# A minibinder against the helix-and-loop surface of a Luteimonas methyltransferase

An arginine near the end of a helix stood out at the chosen site on the target, a SAM-dependent methyltransferase from Luteimonas. Beside it lay a patch of alanines and a phenylalanine, edged with charged residues. All structures and outcomes here were computed, and none was checked by experiment.

Target sequence, possibly a single domain: MSVQSAHFEMLHAQPDPWGVTRRWYEQRKRALLMASLPQARFSRCWEAGCSVGALTAALAERCEAVVATDAAAAAVERASQRLSAFGHVRVERQALPDVWPDGTFDLIVVSELAYYLDAGALDRFVDGLPGMLREGGTLVACHWRWPFDDRRLETDRIHAAFARIGLPSLLSYRDADIALDAWGPGRSVAQAEGLVPVPAEASA

Starting binder: QSFFEVFEENISVYDYDDEIDKEFLLAFFKVMRRRLLDMMNDPDGDAAEIEEAEEDYNEFLEKLEEHYPDFDDELLQ

Here is the predicted structure of the unmutated complex.
């Protein structure tokens, strides 16, 4: 194989530019979060703290509608530009817990947001979440566990506050870097799909 | 407007040299593919509507390959 031919083959075998320009940590975290979701499809998702919109784009595949919110005007502007092609995605500027998106959701995702809140703001946010969640809805939280300068609250305290909402736990995952929890109806994926018996319903 | 009609307008909004825009374009294509599969799997689905959606999907792929030759390979990963 000539040097010119090898160069041409290298150009055609160009490495995955998405993988080269993106941190594996971020790709892995998104994959874990998406896999934690107990349904293949959702009707209306709220993502609180959407930042640049990368997780929003992943959620858009599995949701008929997505409302993505962030307090930072620059984040909303950048995410709105990147998501403008997604006709079922709306990006809104909202400073939680002061302003909330309109309506209710069968999926609420809180990722990399709540450690910026003080304790009082976290309590108000947690107190408001049940009113935003449709019956049978799913709440997912995912937060970084390492120290950083702008952190106001520890991740384990944040996830304990979400757990006090009282929804049944669907998944609880911890590694050195992240805490990932999902809460929702008291049925597992296997139970919901009829792969295993379920307890008697209330009508029994 | 239908989800597929929006595709034609949106090919011009992404900078194909921007790696973040490429990621959003890949994600958007997965959304379109999911919706096409949903149409194909609908027992009440209209064959003419499915054929039109497949044609739009393939036209979008052809336009993407003009600007992003490795797109199909990356999508399959």
């Amino acid at each position: 194989m000539s040097v010119q031919s090898a160069h041409f083959e290298m150009l055609h075998a160009q490495p995955d530019p998405w993988g080269v320009t993106r941190r594996w940590y971020e790709q892995r975290k998104r994959a874990l979060l998406m896999a934690s979701l107990p349904q293949a499809r959702f009707s209306r998702c709220w993502e609180a703290g959407c930042s640049v919109g990368a997780l929003t784009a992943a959620l858009a595949e599995r949701c008929e509608a997505v409302v993505a919110t962030d307090a930072a005007a620059a984040a909303v502007e950048r995410a709105s530009q990147r998501l403008s092609a997604f006709g079922h995605v709306r990006v809104e500027r909202q400073a939680l817990p002061d302003v909330w998106p309109d309506g209710t959701f069968d999926l609420i995702v809180v990722s990399e947001l709540a450690y910026y809140l003080d304790a009082g703001a976290l309590d108000r946010f947690v107190d408001g979440l049940p009113g935003m969640l449709r019956e049978g809805g799913t709440l997912v939280a995912c937060h970084w566990r390492w120290p950083f300068d702008d952190r106001r609250l520890e991740t384990d305290r944040i996830h304990a506050a979400f757990a006090r909402i009282g929804l049944p736990s669907l998944l609880s995952y911890r590694d050195a870097d992240i805490a990932l929890d999902a809460w929702g109806p008291g049925r597992s994926v296997a139970q919901a799909e009829g792969l295993v018996p379920v307890p008697a319903e209330a009508s029994a | 407007q239908s989800f597929f009609e929006v595709f034609e307008e949106n090919i011009s909004v992404y900078d194909y040299d921007d790696e973040i825009d490429k990621e959003f374009l890949l994600a958007f294509f997965k959304v379109m593919r999911r919706r096409l599969l949903d149409m194909m799997n609908d027992p009440d689905g209209d064959a003419a509507e499915i054929e039109e959606a497949e044609e739009d999907y393939n036209e979008f792929l052809e336009k993407l390959e003009e600007h992003y030759p490795d797109f199909d390979d990356e999508l399959l990963q």

In the starting model, the binder's second helix laid F24, A27, F28 and V31 across the patch around target A57, A85 and F86. Binder D21 formed a salt bridge with the arginine, target R82. Each mutant was made from, and compared with, the best design at that point, called the parent sequence.

## The binder's loops and third helix

D70E, in the binder's C-terminal loop, came out behind in the prediction. The aspartate had made no steady contact with the target, yet with the longer glutamate the binder could not be placed reliably. The contacts did not explain this, and the edit was dropped.

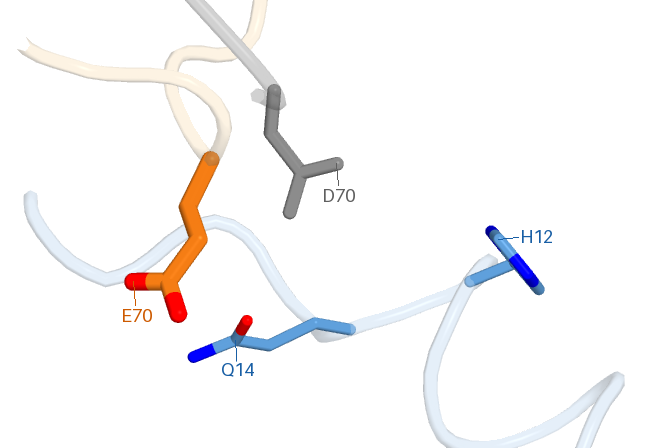
D70E is overlaid on the earlier pose near target H12 and Q14, with the old side chain gray, the new one orange and target residues blue. These views use one predicted model apiece and draw its polar contacts as dashes; the text follows the consensus of the predictions, so the two can differ.

E74P, farther along that loop, was computed to be unfavorable and was discarded. Binder E74 had no lasting partner on the target, and the mutant's placement was uncertain. Proline restricts the backbone and here removed a negative charge, but neither effect could be tied to a contact.

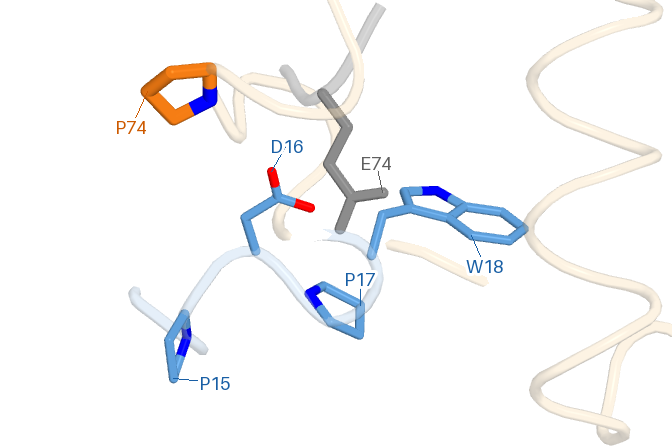
E74P is overlaid on the earlier pose beside target P15, D16, P17 and W18.

Y16F, in the loop between the binder's first two helices, was predicted to improve binding and entered the parent sequence. Neither ring touched the target consistently. Elsewhere, binder R35 gained a hydrogen bond to the backbone of target E64, so any benefit from removing the hydroxyl was probably indirect.

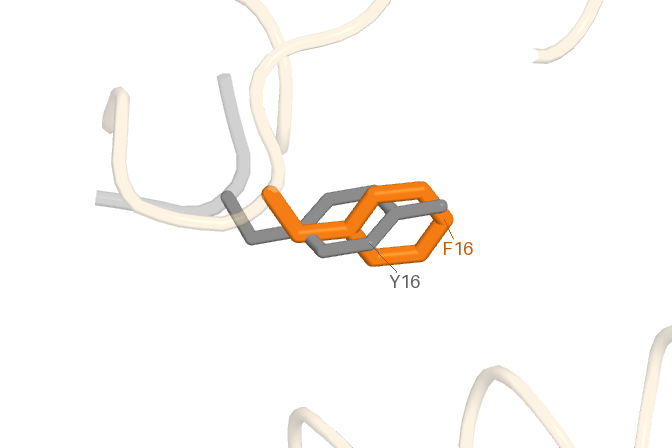
Y16F is shown with the old binder laid onto the new pose and no target residue close enough to draw.

F60L, in the binder's third helix, was inferior by the score and was not kept. Neither side chain engaged the target. Binder V13 gained contact with target Q81 and binder A27 with target F86, while binder V6 lost target G87. The smaller leucine may have supported the binder's own fold less well.

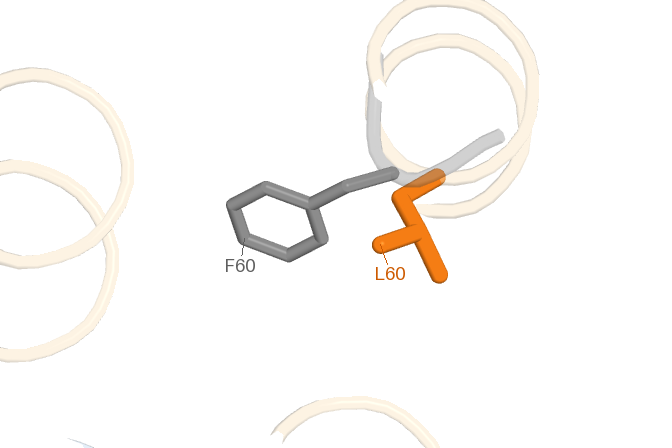
F60L is shown with no target residue in drawing range.

## Around the target's A85–H88 loop

R35E, late in the binder's second helix, came out far behind in the prediction and was dropped. The arginine had rested against target H88 and donated a hydrogen bond to the backbone of target E64. The mutant had no dependable pose. Glutamate cannot donate that bond, and its charge may also have been repelled by target E64.

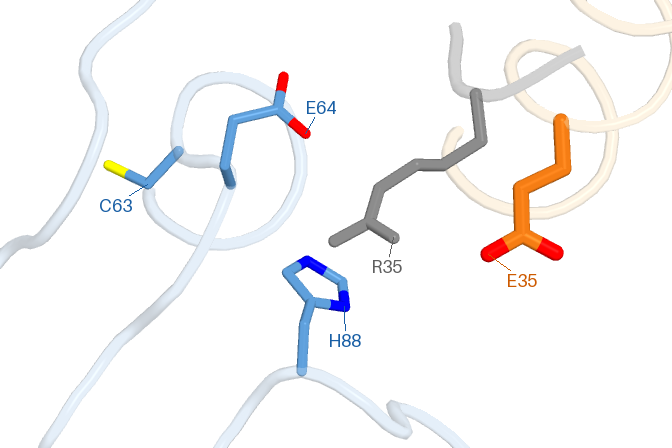
R35E is shown with target C63, E64 and H88.

F3Y and F28L, made together in the binder's first and second helices, were computed to be favorable, and both were carried forward. Binder F3 had touched only target H88. The tyrosine lay along target F86, G87 and H88 and hydrogen-bonded to the histidine's backbone and side chain. Binder L28 preserved the nonpolar contact with target A85 and F86.

Binder V13 and A27 also picked up target Q81 and F86, respectively, while binder V6 lost target G87 and binder N10 lost target S84 and A85. A ring with a polar tip plausibly suited this loop, but neither edit was tested alone, so neither could take the credit.

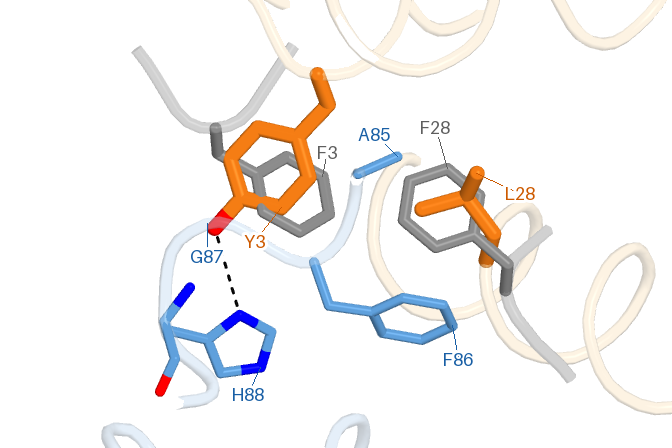
F3Y and F28L are shown with target A85, F86, G87 and H88, the old binder laid onto the new pose.

## The second helix and the target's charged rim

K30R, midway along the binder's second helix, left the prediction essentially level, so lysine stayed. The lysine had leaned on target E61, and arginine kept that contact while adding a salt bridge. An exposed ion pair competes with water, which may be why it brought no clear gain.

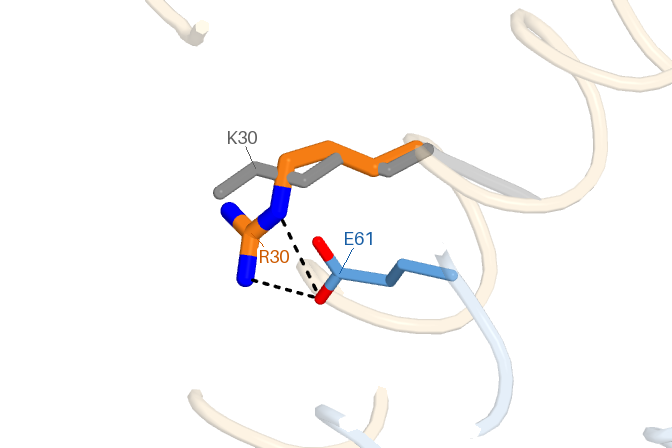
K30R is shown beside target E61.

D21V, early in the same helix, was predicted to impair binding severely and was rejected. Valine could not replace the aspartate's salt bridge with target R82, and the model no longer settled on a reliable arrangement. This suggested that pairing the arginine's charge helped hold the binder in position.

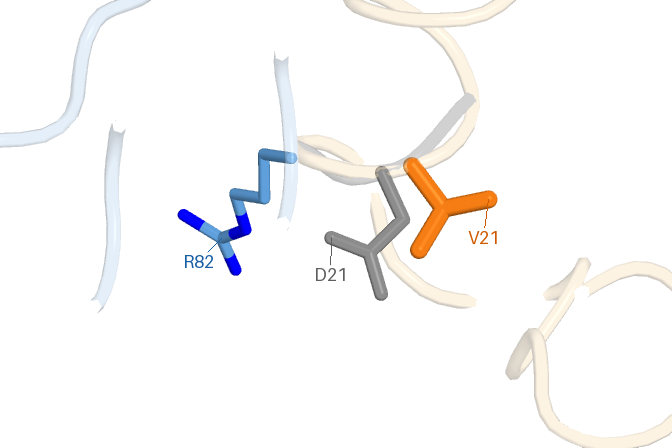
D21V is overlaid on the earlier pose next to target R82.

V6S and E19Y, in the binder's first and second helices, were together far inferior by the score, and neither was kept. Binder V6 had sat against target S84 and A85, and binder E19 had formed a salt bridge with target R23. The mutant could not be positioned with confidence. Reduced nonpolar contact, the lost charge or both could have been responsible.

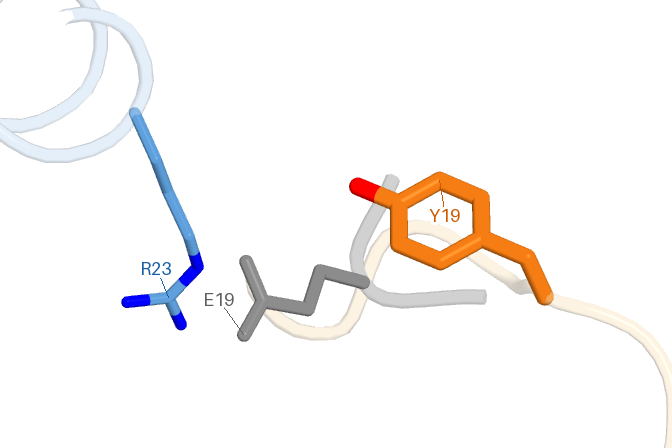
E19Y is overlaid on the earlier pose next to target R23.

## The nonpolar center and its surroundings

With F24I, in its second helix, the design was expected to be a stronger binder, and it became the parent sequence. The phenylalanine had covered target G53, A54, A57, R82 and L83. Isoleucine kept A57 and R82, gave up the others and reached target F86.

Around it, binder Y3 gained target A85, binder I20 gained target A54, and binder D18 formed a salt bridge with target R82. The more compact side chain may have let its neighbors settle closer to the surface.

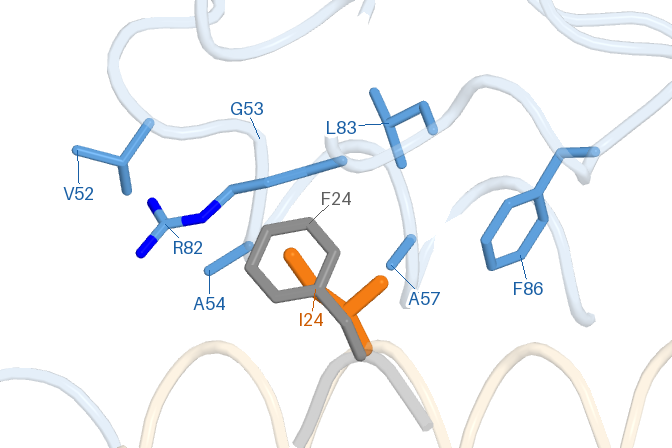
F24I is shown among target V52, G53, A54, A57, R82, L83 and F86.

K30R, repeated on this parent sequence, was computed to be neutral and was not adopted. Arginine again added a salt bridge to the existing contact with target E61, while binder V31 lost touch with target A60. Either positive side chain appeared to serve here.

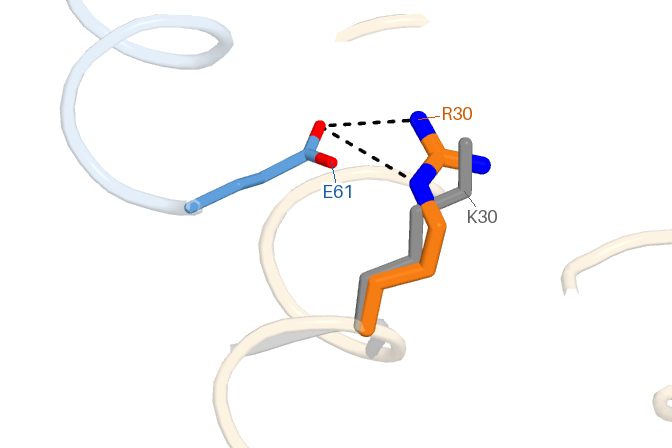
The repeated K30R edit is shown with target E61.

Y3W, in the binder's first helix, came out about even in the prediction, and tyrosine remained. Tryptophan still covered target F86, G87 and H88, but lost target A85 and the hydrogen bonds to H88. The salt bridge between binder D38 and target R41 also disappeared. The larger ring may have compensated, or those polar contacts may have contributed little.

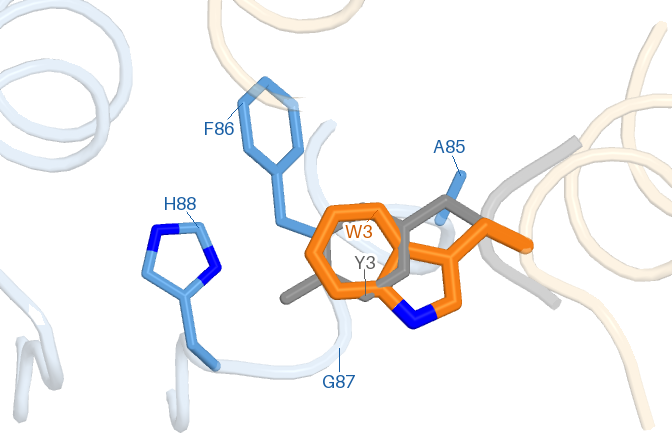
Y3W is shown against target F86, G87 and H88.

K63I, in the binder's third helix, was superior by the score and was carried forward. Neither residue had a steady target contact. The only contact changes were losses, between binder V31 and target A60 and between binder D38 and target R41, so the interface did not account for the gain. Better packing within the binder was one possibility.

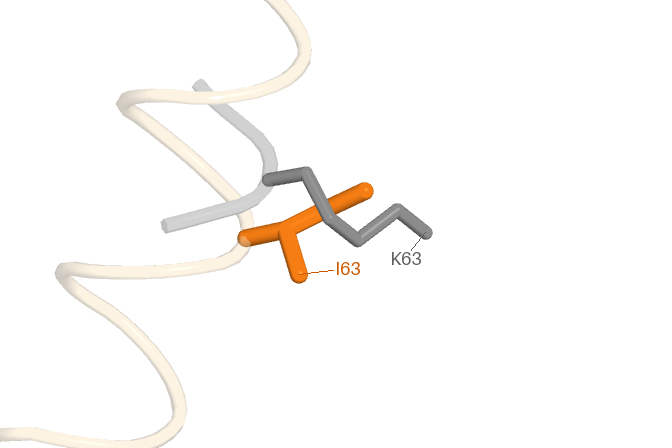
K63I is shown with no target residue near enough to draw.

## The approach to target R82

I20D, near the start of the binder's second helix, made no appreciable difference to the prediction and was not retained. Isoleucine had nestled against target V52, A54 and R82, which aspartate only grazed. Binder D21 also lost a salt bridge with target R78. Extra negative charge near the arginines may have offset the lost packing.

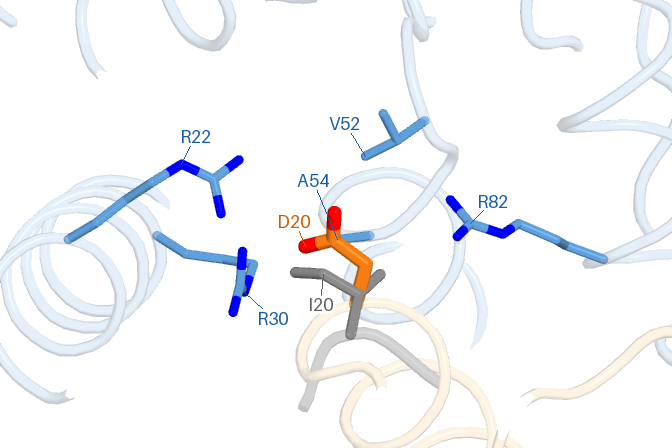
I20D is shown with target R22, R30, V52, A54 and R82.

I20D combined with A27S, two turns along the helix, was roughly equal by the score, leaving the parent sequence unchanged. Binder D20 kept only target V52 from the isoleucine's contacts. Binder S27 held the alanine's contacts with target A57, E61 and F86 and added a hydrogen bond to E61. Serine seemed small enough to fit, though its separate effect was unknown.

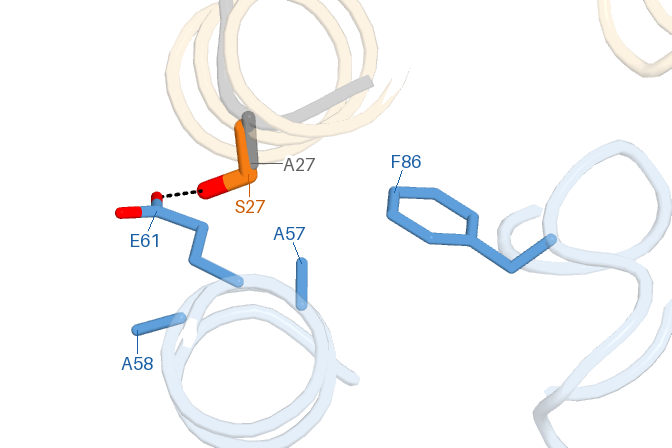
A27S is shown with target A57, A58, E61 and F86.

Y14Q, in the loop after the binder's first helix, gave a mutant expected to be a much weaker binder, and it was discarded. The tyrosine had lain against target R82 and hydrogen-bonded to its backbone. Glutamine made no stable contact, and the binder took a different pose. The shorter, flexible side chain probably could not reproduce the ring's surface and the hydroxyl's reach.

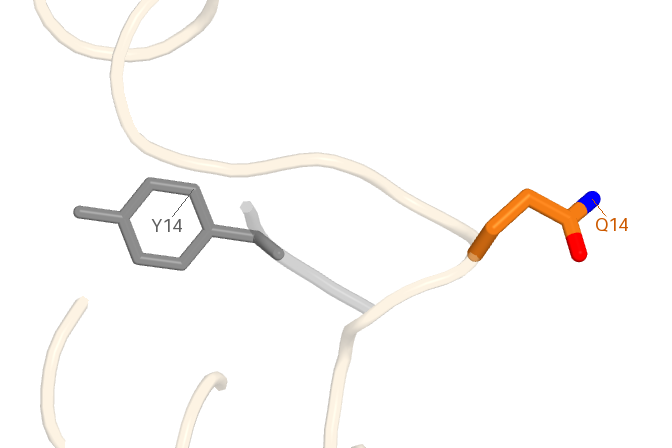
Y14Q is shown with the old binder laid onto the new pose and no target residue close enough to draw.

## The interface as a whole

The best design carried F3Y, Y16F, F24I, F28L and K63I. It came out far ahead of the starting binder in the prediction, and its interface was modelled with confidence.

Final binder: QSYFEVFEENISVYDFDDEIDKEILLALFKVMRRRLLDMMNDPDGDAAEIEEAEEDYNEFLEILEEHYPDFDDELLQ

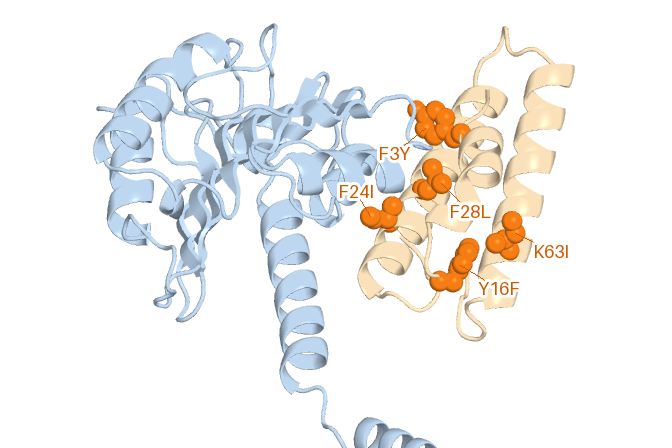
The final complex is shown with the target pale blue, the binder pale orange and the side chains that differ from the start as orange spheres.

The predictions favored a binder that surrounded target R82, with tyrosine at position 14 reaching its backbone and aspartate at 21 pairing its charge, joined by binder D18. Along the rim, binder E19 and E23 met target R23 and R30, and either lysine or arginine at binder position 30 suited target E61.

Over the patch formed by target A57, A85 and F86, the favored design used compact nonpolar side chains, binder I24, A27, L28 and V31, with isoleucine preferred to phenylalanine at 24. Tyrosine or tryptophan at binder position 3 covered the target's loop through H88, while position 20 tolerated isoleucine or aspartate. Away from the target, binder F16, F60, I63, D70 and E74 were preferred to the alternatives tried, for reasons the contacts left open.

The predictions most strongly disfavored valine at binder position 21, glutamine at 14, and serine at 6 combined with tyrosine at 19. They also weighed heavily against glutamate at 35, although binder R35 was not among the final contacts.